The target, plasmid stabilization system protein ParE from bacteria: MAYNVRIMEKAEQDLSEIVTYFTDKLCNPKAAESLLEEFLEEKNNISDNPYMYPLSNDSVLQSEGYHRFLFKKNYIALYLIDDNEKEVYIMRIFYAKRDYANLI

The starting binder, an antibody Fv: VH: EVQLVQSGAEVKKPGESLKISCKGSGYTFTDHFIGWVRQMPGKGLEWMGIINPARSKTRYSPSFQGQVTISADKSITTAYLQWSSLKASDTAMYYCARGLGKYLYEYDYWGQGTLVTVSS VL: DIVMTQTPLSSPVTLGQPASISCRSSQSVTFLNAVTLLSWLQQRPGQPPRLLIYKASNRASGVPDRFSGSGAGTDFTLKISRVEAEDVGVYYCMQTLETPPTFGGGTKVEIK

The predicted pose of the binder on its target:
């Protein structure tokens, strides 16, 4: 029933860059902590139900099977589902208003 | 005031079924997960599993998957831990605990415990 | 599963003296160097566990300031600056970053 959710190396790098932006540029480590707490909450939610969030609105990403969730209002996590292994792969994380389809 | 009140001690024989309860009060029951923790006599703590009462969604430790059933009845603000066939090795203290917040496993309030004794 | 190892197993202390309890995890419980999901619980004799410390260093409501937590990554410490009689009991660390959550084996604090 619960899927094993893996955060792929590139997604970890994406999150680390966001954290660094909050801590270094914005001097707001509490906001970075809050952002990560919301991400971990959503990671638990998709572990329980990987299909609760829609496919990406981008036609190429949708055709490749990417689902998406929003967290902290402005960030999108893109993930793939492996029903055979009962696994979810979080592939990338972007600021939602960025043209991220070309960055996959 | 937040309270978790568990059902009373049980003395059972191997092979018998059992359902113990954990009634929450003083808070909105469906806003918090309820976890179950085992403590065998003279031993440490073991996480058994958790339920989201709002959705009746459970997650079990691999060690307890298939060994117990966790459930909830939100209409009476009560979570349950249930065995279909008790073993002597199930003799232990069982605690329920309320989740603190976003991370399902930070437990801020604990029940008083239910002692289950299984002997022939 | 993340294995949590506590030392010492038993800590007899003189009233009013400090106590220090160590907890080590088999892998980091600090996510991206920004959030640490490590809690400390106290279990007094005959009582249920109670939350003392969450996120490695935050005292739970009603916990005296003689209790402090520190650490990140894989190494964590709970300190009691001046042990009182009511502090007798078993102390557990618990990681909550990965499922299943796991507990340390416990450290018994007692008055000598």
């Amino acid at each position: 029933m619960a899927y094993n959710v893996r955060i792929m190396e590139k997604a970890e790098q994406d999150l680390s860059e966001i954290v660094t932006y909050f801590t270094d540029k914005l001097c707001n480590p509490k906001a970075a902590e809050s952002l990560l707490e919301e991400f971990l909450e959503e990671k638990n939610n998709i572990s329980d139900n990987p299909y609760m969030y829609p496919l990406s609105n981008d036609s190429v990403l949708q055709s490749e099977g990417y689902h998406r969730f929003l967290f902290k209002k402005n960030y999108i996590a893109l993930y793939l589902i492996d029903d055979n292994e009962k696994e979810v792969y979080i592939m990338r994380i972007f600021y939602a208003k960025r043209d991220y389809a070309n960055l996959i | 005031e937040v309270q978790l009140v568990q059902s009373g001690a049980e003395v059972k024989k191997p092979g018998e079924s059992l359902k113990i309860s954990c009634k929450g009060s003083g808070y909105t029951f469906t806003d918090h997960f309820i976890g179950w923790v085992r403590q065998m006599p003279g031993k440490g703590l073991e996480w058994m599993g958790i339920i989201n009462p709002a959705r009746s969604k459970t997650r079990y430790s691999p060690s307890f998957q298939g060994q117990v059933t966790i459930s909830a009845d939100k209409s009476i603000t009560t979570a349950y831990l249930q065995w279909s066939s008790l073993k002597a090795s199930d003799t232990a203290m069982y605690y329920c605990a309320r989740g603190l917040g976003k991370y399902l496993y930070e437990y801020d309030y604990w029940g008083q415990g239910t002692l289950v004794t299984v002997s022939s | 599963d993340i294995v949590m190892t506590q030392t010492p197993l038993s800590s007899p202390v003189t009233l009013g003296q400090p106590a220090s309890i160590s907890c080590r995890s088999s892998q980091s419980v600090t996510f991206l160097n920004a959030v640490t999901l490590l809690s400390w619980l106290q279990q007094r004799p005959g009582q249920p566990p109670r939350l003392l410390i969450y996120k490695a260093s935050n005292r739970a409501s009603g916990v005296p300031d003689r209790f402090s937590g520190s650490g990140a990554g894989t190494d964590f410490t709970l300190k009691i600056s001046r042990v009182e009689a009511e502090d007798v009991g078993v102390y557990y660390c618990m990681q909550t970053l990965e499922t299943p959550p796991t507990f340390g084996g416990g450290t018994k604090v007692e008055i000598k």

The site was a mostly helical face of ParE with a hydrophobic patch and acidic residues beside it. Light F31, in CDR-L1, lay against target I7, L15, L36, F39 and L40, with light L32, V35 and L97 packed nearby. Light K55 formed salt bridges with target E33 and E37, and heavy R59 formed one with target D48.

All structures and binding outcomes here were predicted from modeled complexes, and none was measured. Binder residues are marked heavy or light and numbered sequentially along each chain. Each mutant was compared with the running best, initially the starting design.

When the binder was edited by light L32I, it was predicted to bind the target more strongly. In CDR-L1, the leucine had rested on target L15 and L36. Isoleucine kept both and also reached target E12, S16 and V19. The two side chains are the same size and similarly hydrophobic, so the gain probably came from a shape that better followed the helix. This mutant became the running best.

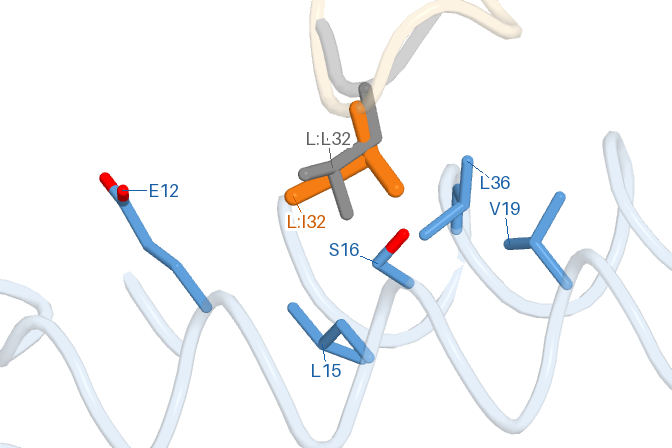
Light L32I, with the old side chain in gray, the new one in orange and target E12, L15, S16, V19 and L36 in blue. Dashes in these pictures mark polar contacts in a single prediction; the description keeps to bonds found in a majority of the models.

With heavy K57R made, binding was likely to be comparable. The CDR-H2 lysine had only grazed target D48, and arginine did no more than brush target D48 and N49. Exchanging one positive side chain for another apparently mattered little at so loose a contact, and the lysine was kept.

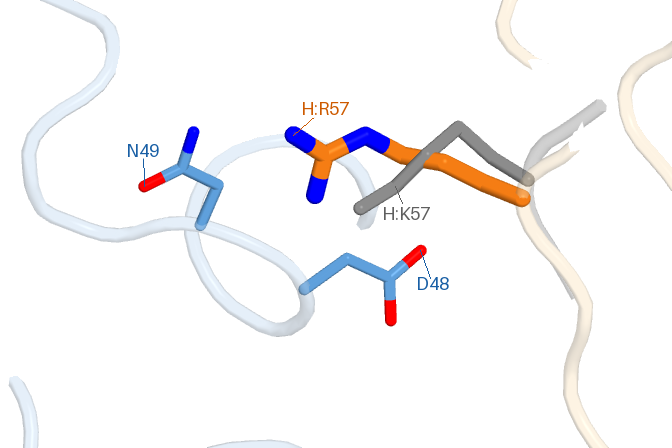
Heavy K57R beside target D48 and N49.

Owing to light F31T, the modeled complex weakened greatly. Phenylalanine had covered target I7, L15, L36, F39 and L40, whereas the mutant could not be placed reliably on the target. Threonine is small and partly polar, and presumably left much of that hydrophobic patch unfilled.

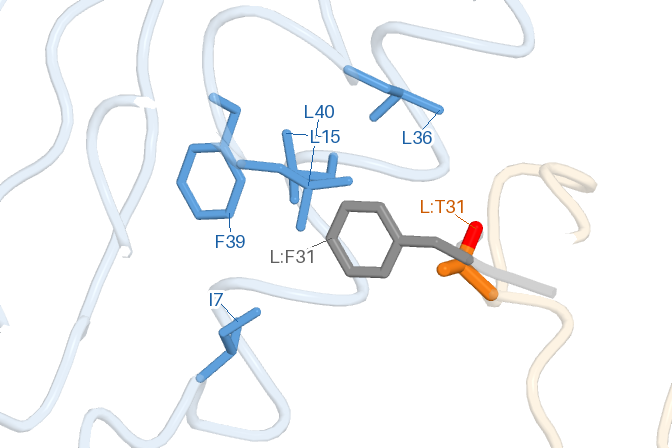
Light F31T laid onto the earlier design's pose, with target I7, L15, L36, F39 and L40.

There was reason to expect that light A34N made binding much weaker. This CDR-L1 alanine had made only glancing contact with target V19 and L36, and the mutant had no dependable bound arrangement. A larger, polar amide may have been hard to accommodate beside those nonpolar residues, or it may have disturbed the loop.

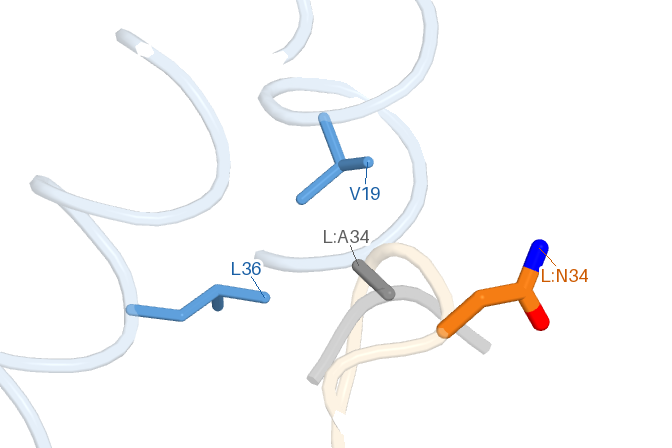
Light A34N laid onto the earlier design's pose, near target V19 and L36.

Edited by light I32G, the binder was predicted to hold the target far less strongly. Glycine removed the side chain that had spanned target E12, L15, S16, V19 and L36, and the binder's placement became uncertain. Together with the leucine comparison, this suggested a need for well-shaped hydrophobic bulk, although added loop flexibility could also have contributed.

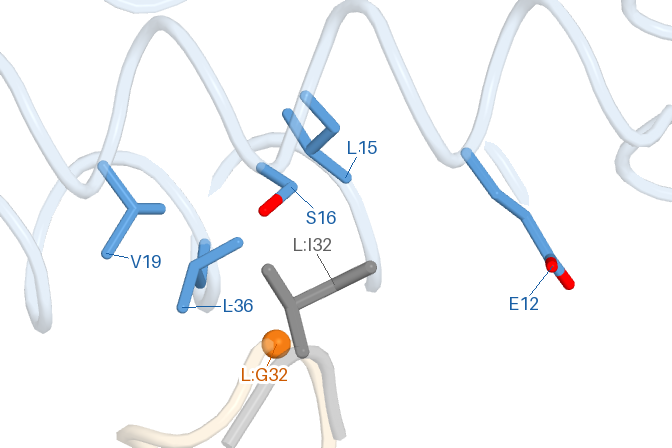
Light I32G with target E12, L15, S16, V19 and L36.

With light K55R made, binding was likely to be much poorer. The CDR-L2 lysine had leaned on target E33 and paired with the charges of both E33 and E37. Arginine preserved the positive charge yet gave no trustworthy complex. Charge alone therefore seemed insufficient, and the broad guanidinium group may have fitted less well than lysine's compact amine.

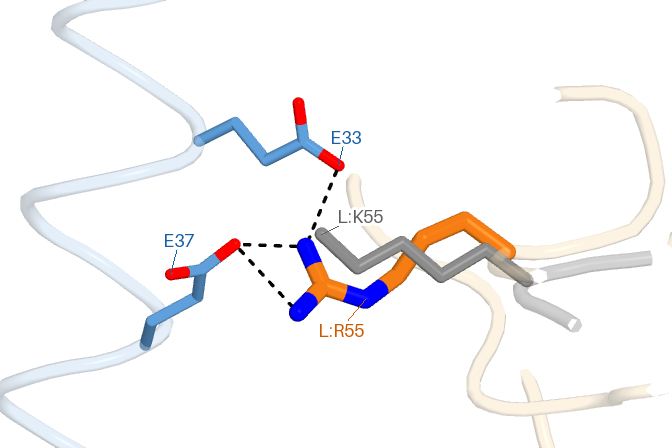
Light K55R beside target E33 and E37.

Owing to light F31M, the complex was predicted to weaken sharply. No reliable pose emerged to show whether methionine could take over the ring's packing on target I7, L15, L36, F39 and L40. Since methionine is nonpolar but flexible, the patch appeared to favor the broad, rigid shape of phenylalanine as well as its hydrophobicity.

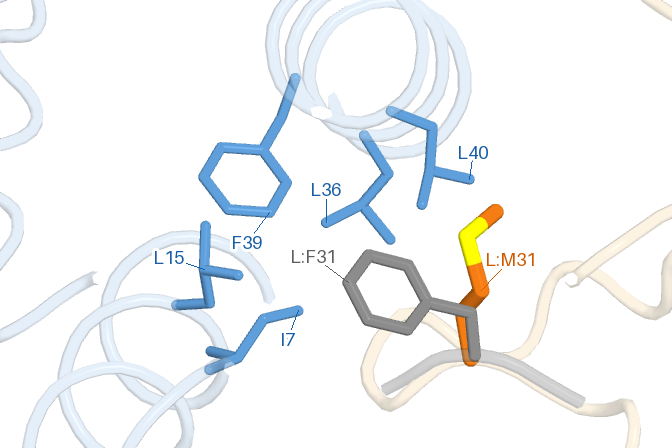
Light F31M laid onto the earlier design's pose, with target I7, L15, L36, F39 and L40.

There was reason to expect that light K55Y made binding far weaker. A neutral tyrosine could not reproduce the lysine's salt bridges to target E33 and E37, and how the mutant would sit was left unresolved. Lost charge and added bulk were both plausible causes, and bulk was the one shared with arginine.

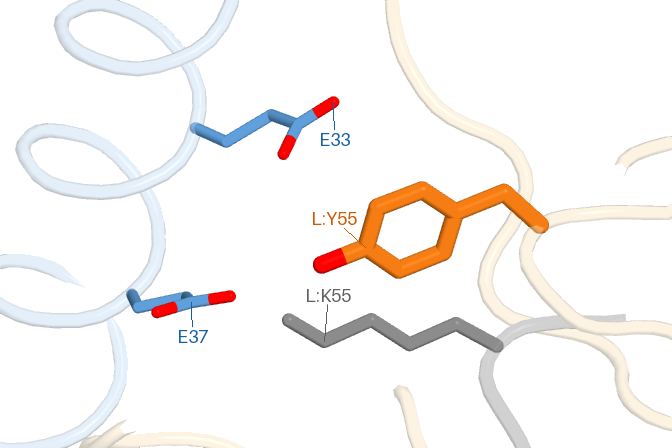
Light K55Y beside target E33 and E37.

When edited by light A56G, the binder was predicted to bind about as strongly as before. Although this CDR-L2 position adjoined light K55, neither alanine nor glycine made lasting contact with the target. The methyl group seemed dispensable, but its removal offered no advantage and was not carried forward.

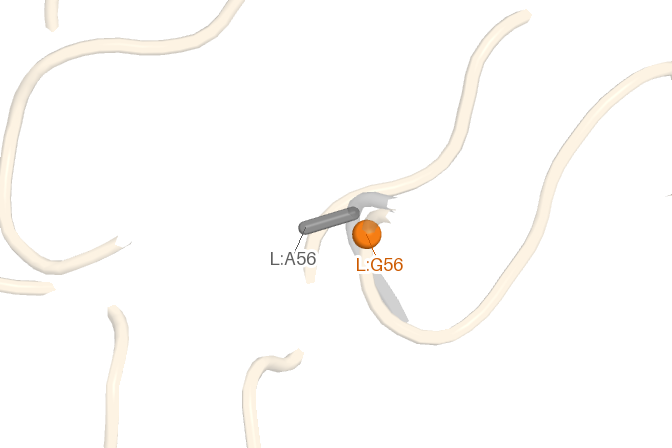
Light A56G, with no target residue close enough to be drawn.

With heavy R59N made, binding was likely to be poorer. In CDR-H2, arginine had formed a salt bridge with target D48 and hydrogen bonds to target S47 and the backbone of N44. Asparagine merely skimmed target A2 and D48. Being shorter and neutral, it probably lacked both the reach and the charge to hold this polar part of the site.

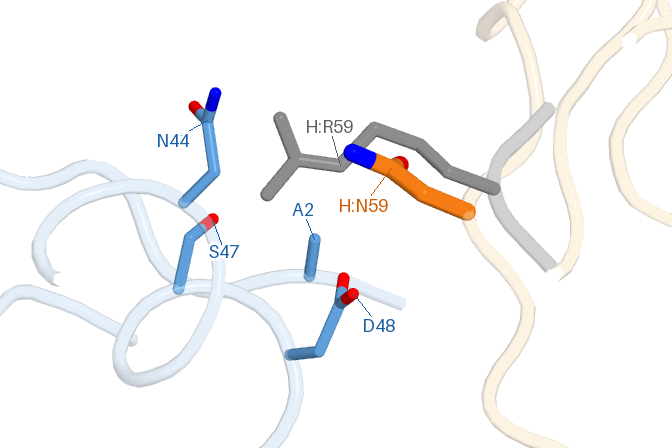
Heavy R59N with target A2, N44, S47 and D48.

Owing to light L37F, the modeled complex strengthened. The CDR-L1 leucine had scarcely reached target L40, while phenylalanine settled against both L40 and target E37, suggesting that the larger ring filled spare room beside the hydrophobic patch. Contacts also shifted on the other chain. Heavy K57 gained a salt bridge to target D48, and heavy R59 gained one to target E41 while trading its hydrogen bond to the backbone of target N44 for packing on that residue. These shifts may have supplied part of the benefit. Light L32I/L37F became the running best.

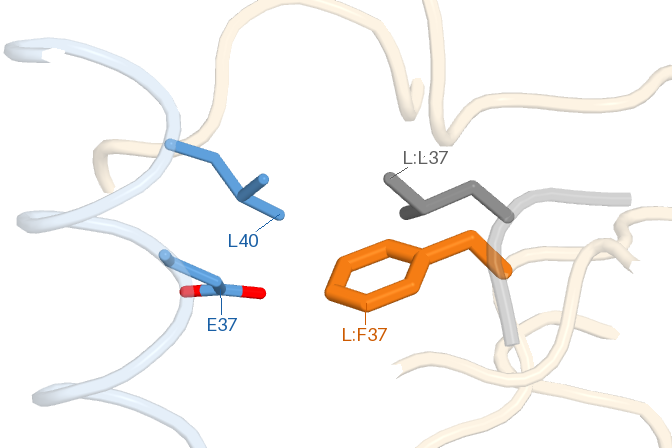
Light L37F with target E37 and L40.

There was reason to expect that light F31Y made binding much weaker. Tyrosine still lay against target I7, L15, L36, F39 and L40, but the salt bridges from heavy K57 to target D48 and from heavy R59 to target E41 were lost. A hydroxyl is costly to bury among nonpolar side chains, and accommodating it may have shifted the binder enough to disturb those distant pairs.

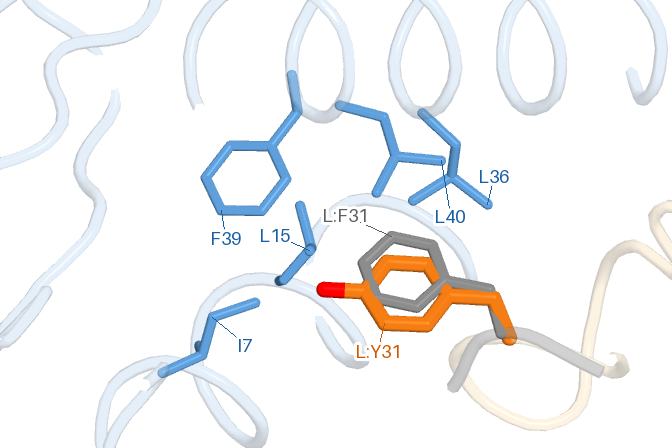
Light F31Y with target I7, L15, L36, F39 and L40.

Edited by light K55R, now with light F37 present, the binder was again predicted to bind far less strongly. Lysine had packed against target E33 and formed a salt bridge with target E37, whereas arginine formed salt bridges with both. These contacts did not explain the loss, but the same result on two backgrounds supported a specific preference for lysine.

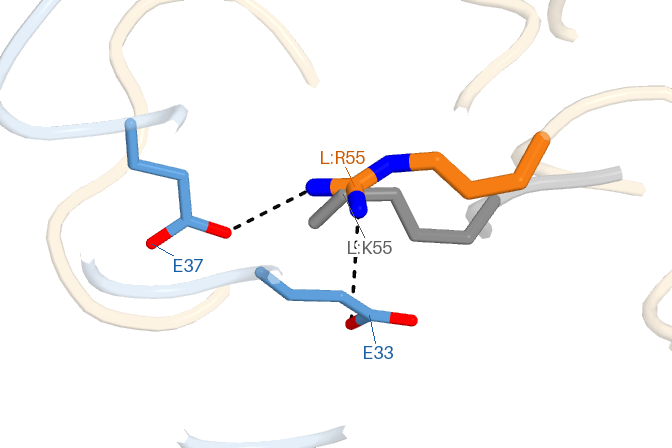
Light K55R on the light L32I/L37F background, beside target E33 and E37.

With heavy L104S made, binding was likely to be better. The CDR-H3 leucine had found no consistent partner on the target, while serine formed a hydrogen bond to target E37. Neighboring heavy Y105 also gained packing on target E41, although light T99 lost a hydrogen bond to target N44. A small hydroxyl-bearing residue probably suited this acidic stretch better than a bulky nonpolar one. The substitution joined light L32I/L37F in the running best.

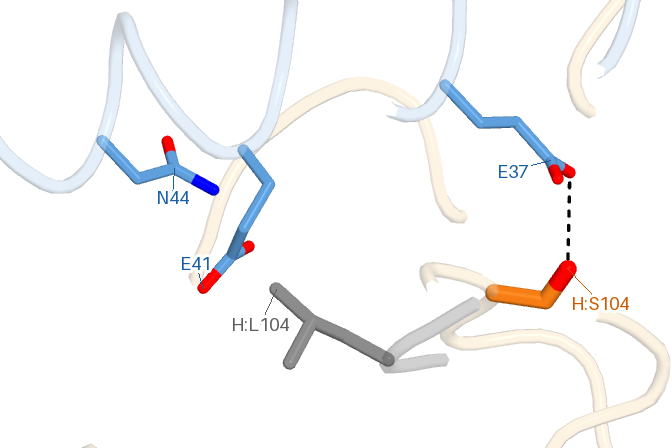
Heavy L104S with target E37, E41 and N44.

After heavy Y103N, the modeled complex stayed about as strong as before. Tyrosine and asparagine both rested against target E37, E38 and E41, so the aromatic ring did not appear necessary at this CDR-H3 position. The running best kept its tyrosine.

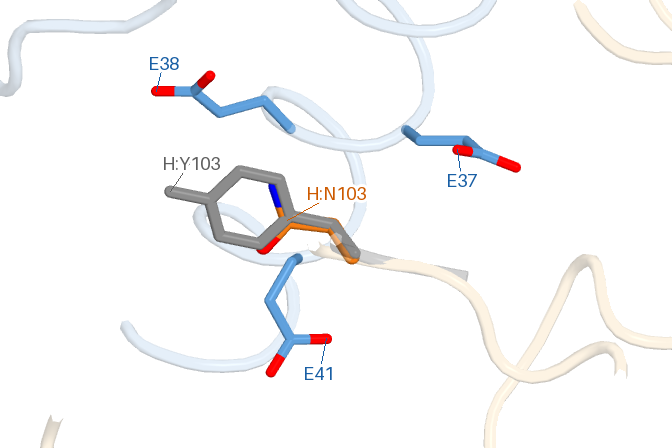
Heavy Y103N with target E37, E38 and E41.

There was reason to expect that heavy E106R made binding weaker. The CDR-H3 glutamate had sat near the like charge of target E37, and arginine replaced that apparent repulsion with salt bridges to target E33 and E37. However, light K55 lost its own bridge to target E37 and paired with E33 instead. The arginine may have competed with the lysine for the same acidic residues, offsetting the local gain. The substitution was not kept.

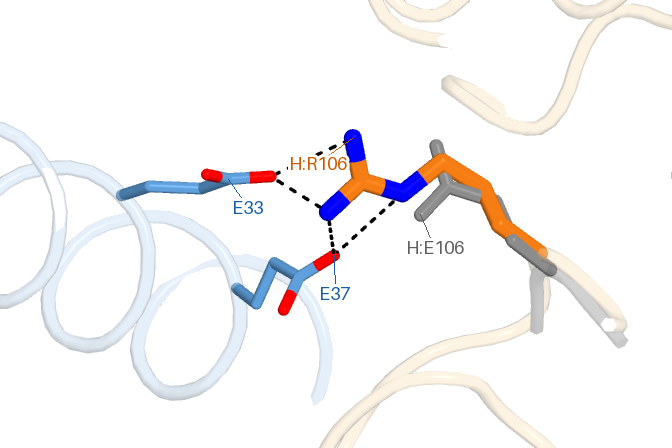
Heavy E106R beside target E33 and E37.

The best design overall combined light L32I/L37F with heavy L104S and was predicted to bind far better than the start: VH: EVQLVQSGAEVKKPGESLKISCKGSGYTFTDHFIGWVRQMPGKGLEWMGIINPARSKTRYSPSFQGQVTISADKSITTAYLQWSSLKASDTAMYYCARGLGKYSYEYDYWGQGTLVTVSS VL: DIVMTQTPLSSPVTLGQPASISCRSSQSVTFINAVTFLSWLQQRPGQPPRLLIYKASNRASGVPDRFSGSGAGTDFTLKISRVEAEDVGVYYCMQTLETPPTFGGGTKVEIK

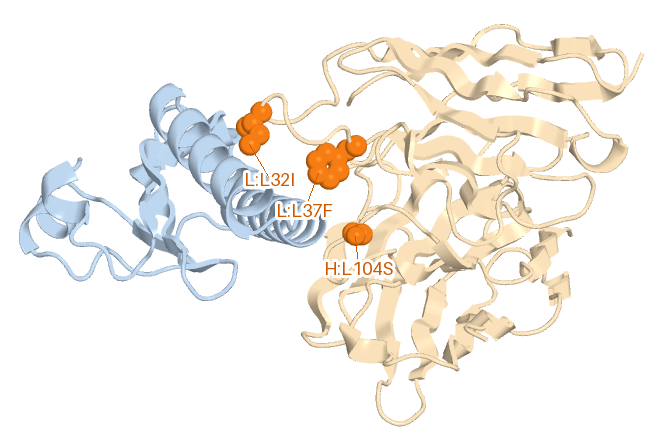
The whole final complex, with the target in pale blue, the binder in pale orange and the side chains of light L32I/L37F and heavy L104S as orange spheres.

The predictions favored a closely fitted, nonpolar CDR-L1 over the patch formed by target I7, L15, L36, F39 and L40. Light 31 needed phenylalanine among the residues tried, since threonine, methionine and even tyrosine were all far worse. Light 32 did best with isoleucine, which lay on target E12, L15 and L36 in the final complex, and light 37 did better with a phenylalanine that reached target E37 and L40. Glycine at light 32 and asparagine in place of light A34 were changes to avoid.

Along the acidic stretch from target E33 to D48, the predictions favored particular polar side chains: lysine at light 55 and serine at heavy 104 facing target E37, and arginine at heavy 59 reaching target E41 and D48. Heavy 57, heavy 103 and light 56 each tolerated the one alternative tried. The models disfavored arginine or tyrosine at light 55, asparagine at heavy 59 and arginine at heavy 106. Extra salt bridges on this surface did not ensure stronger predicted binding, and the best design kept light K55 paired with target E37.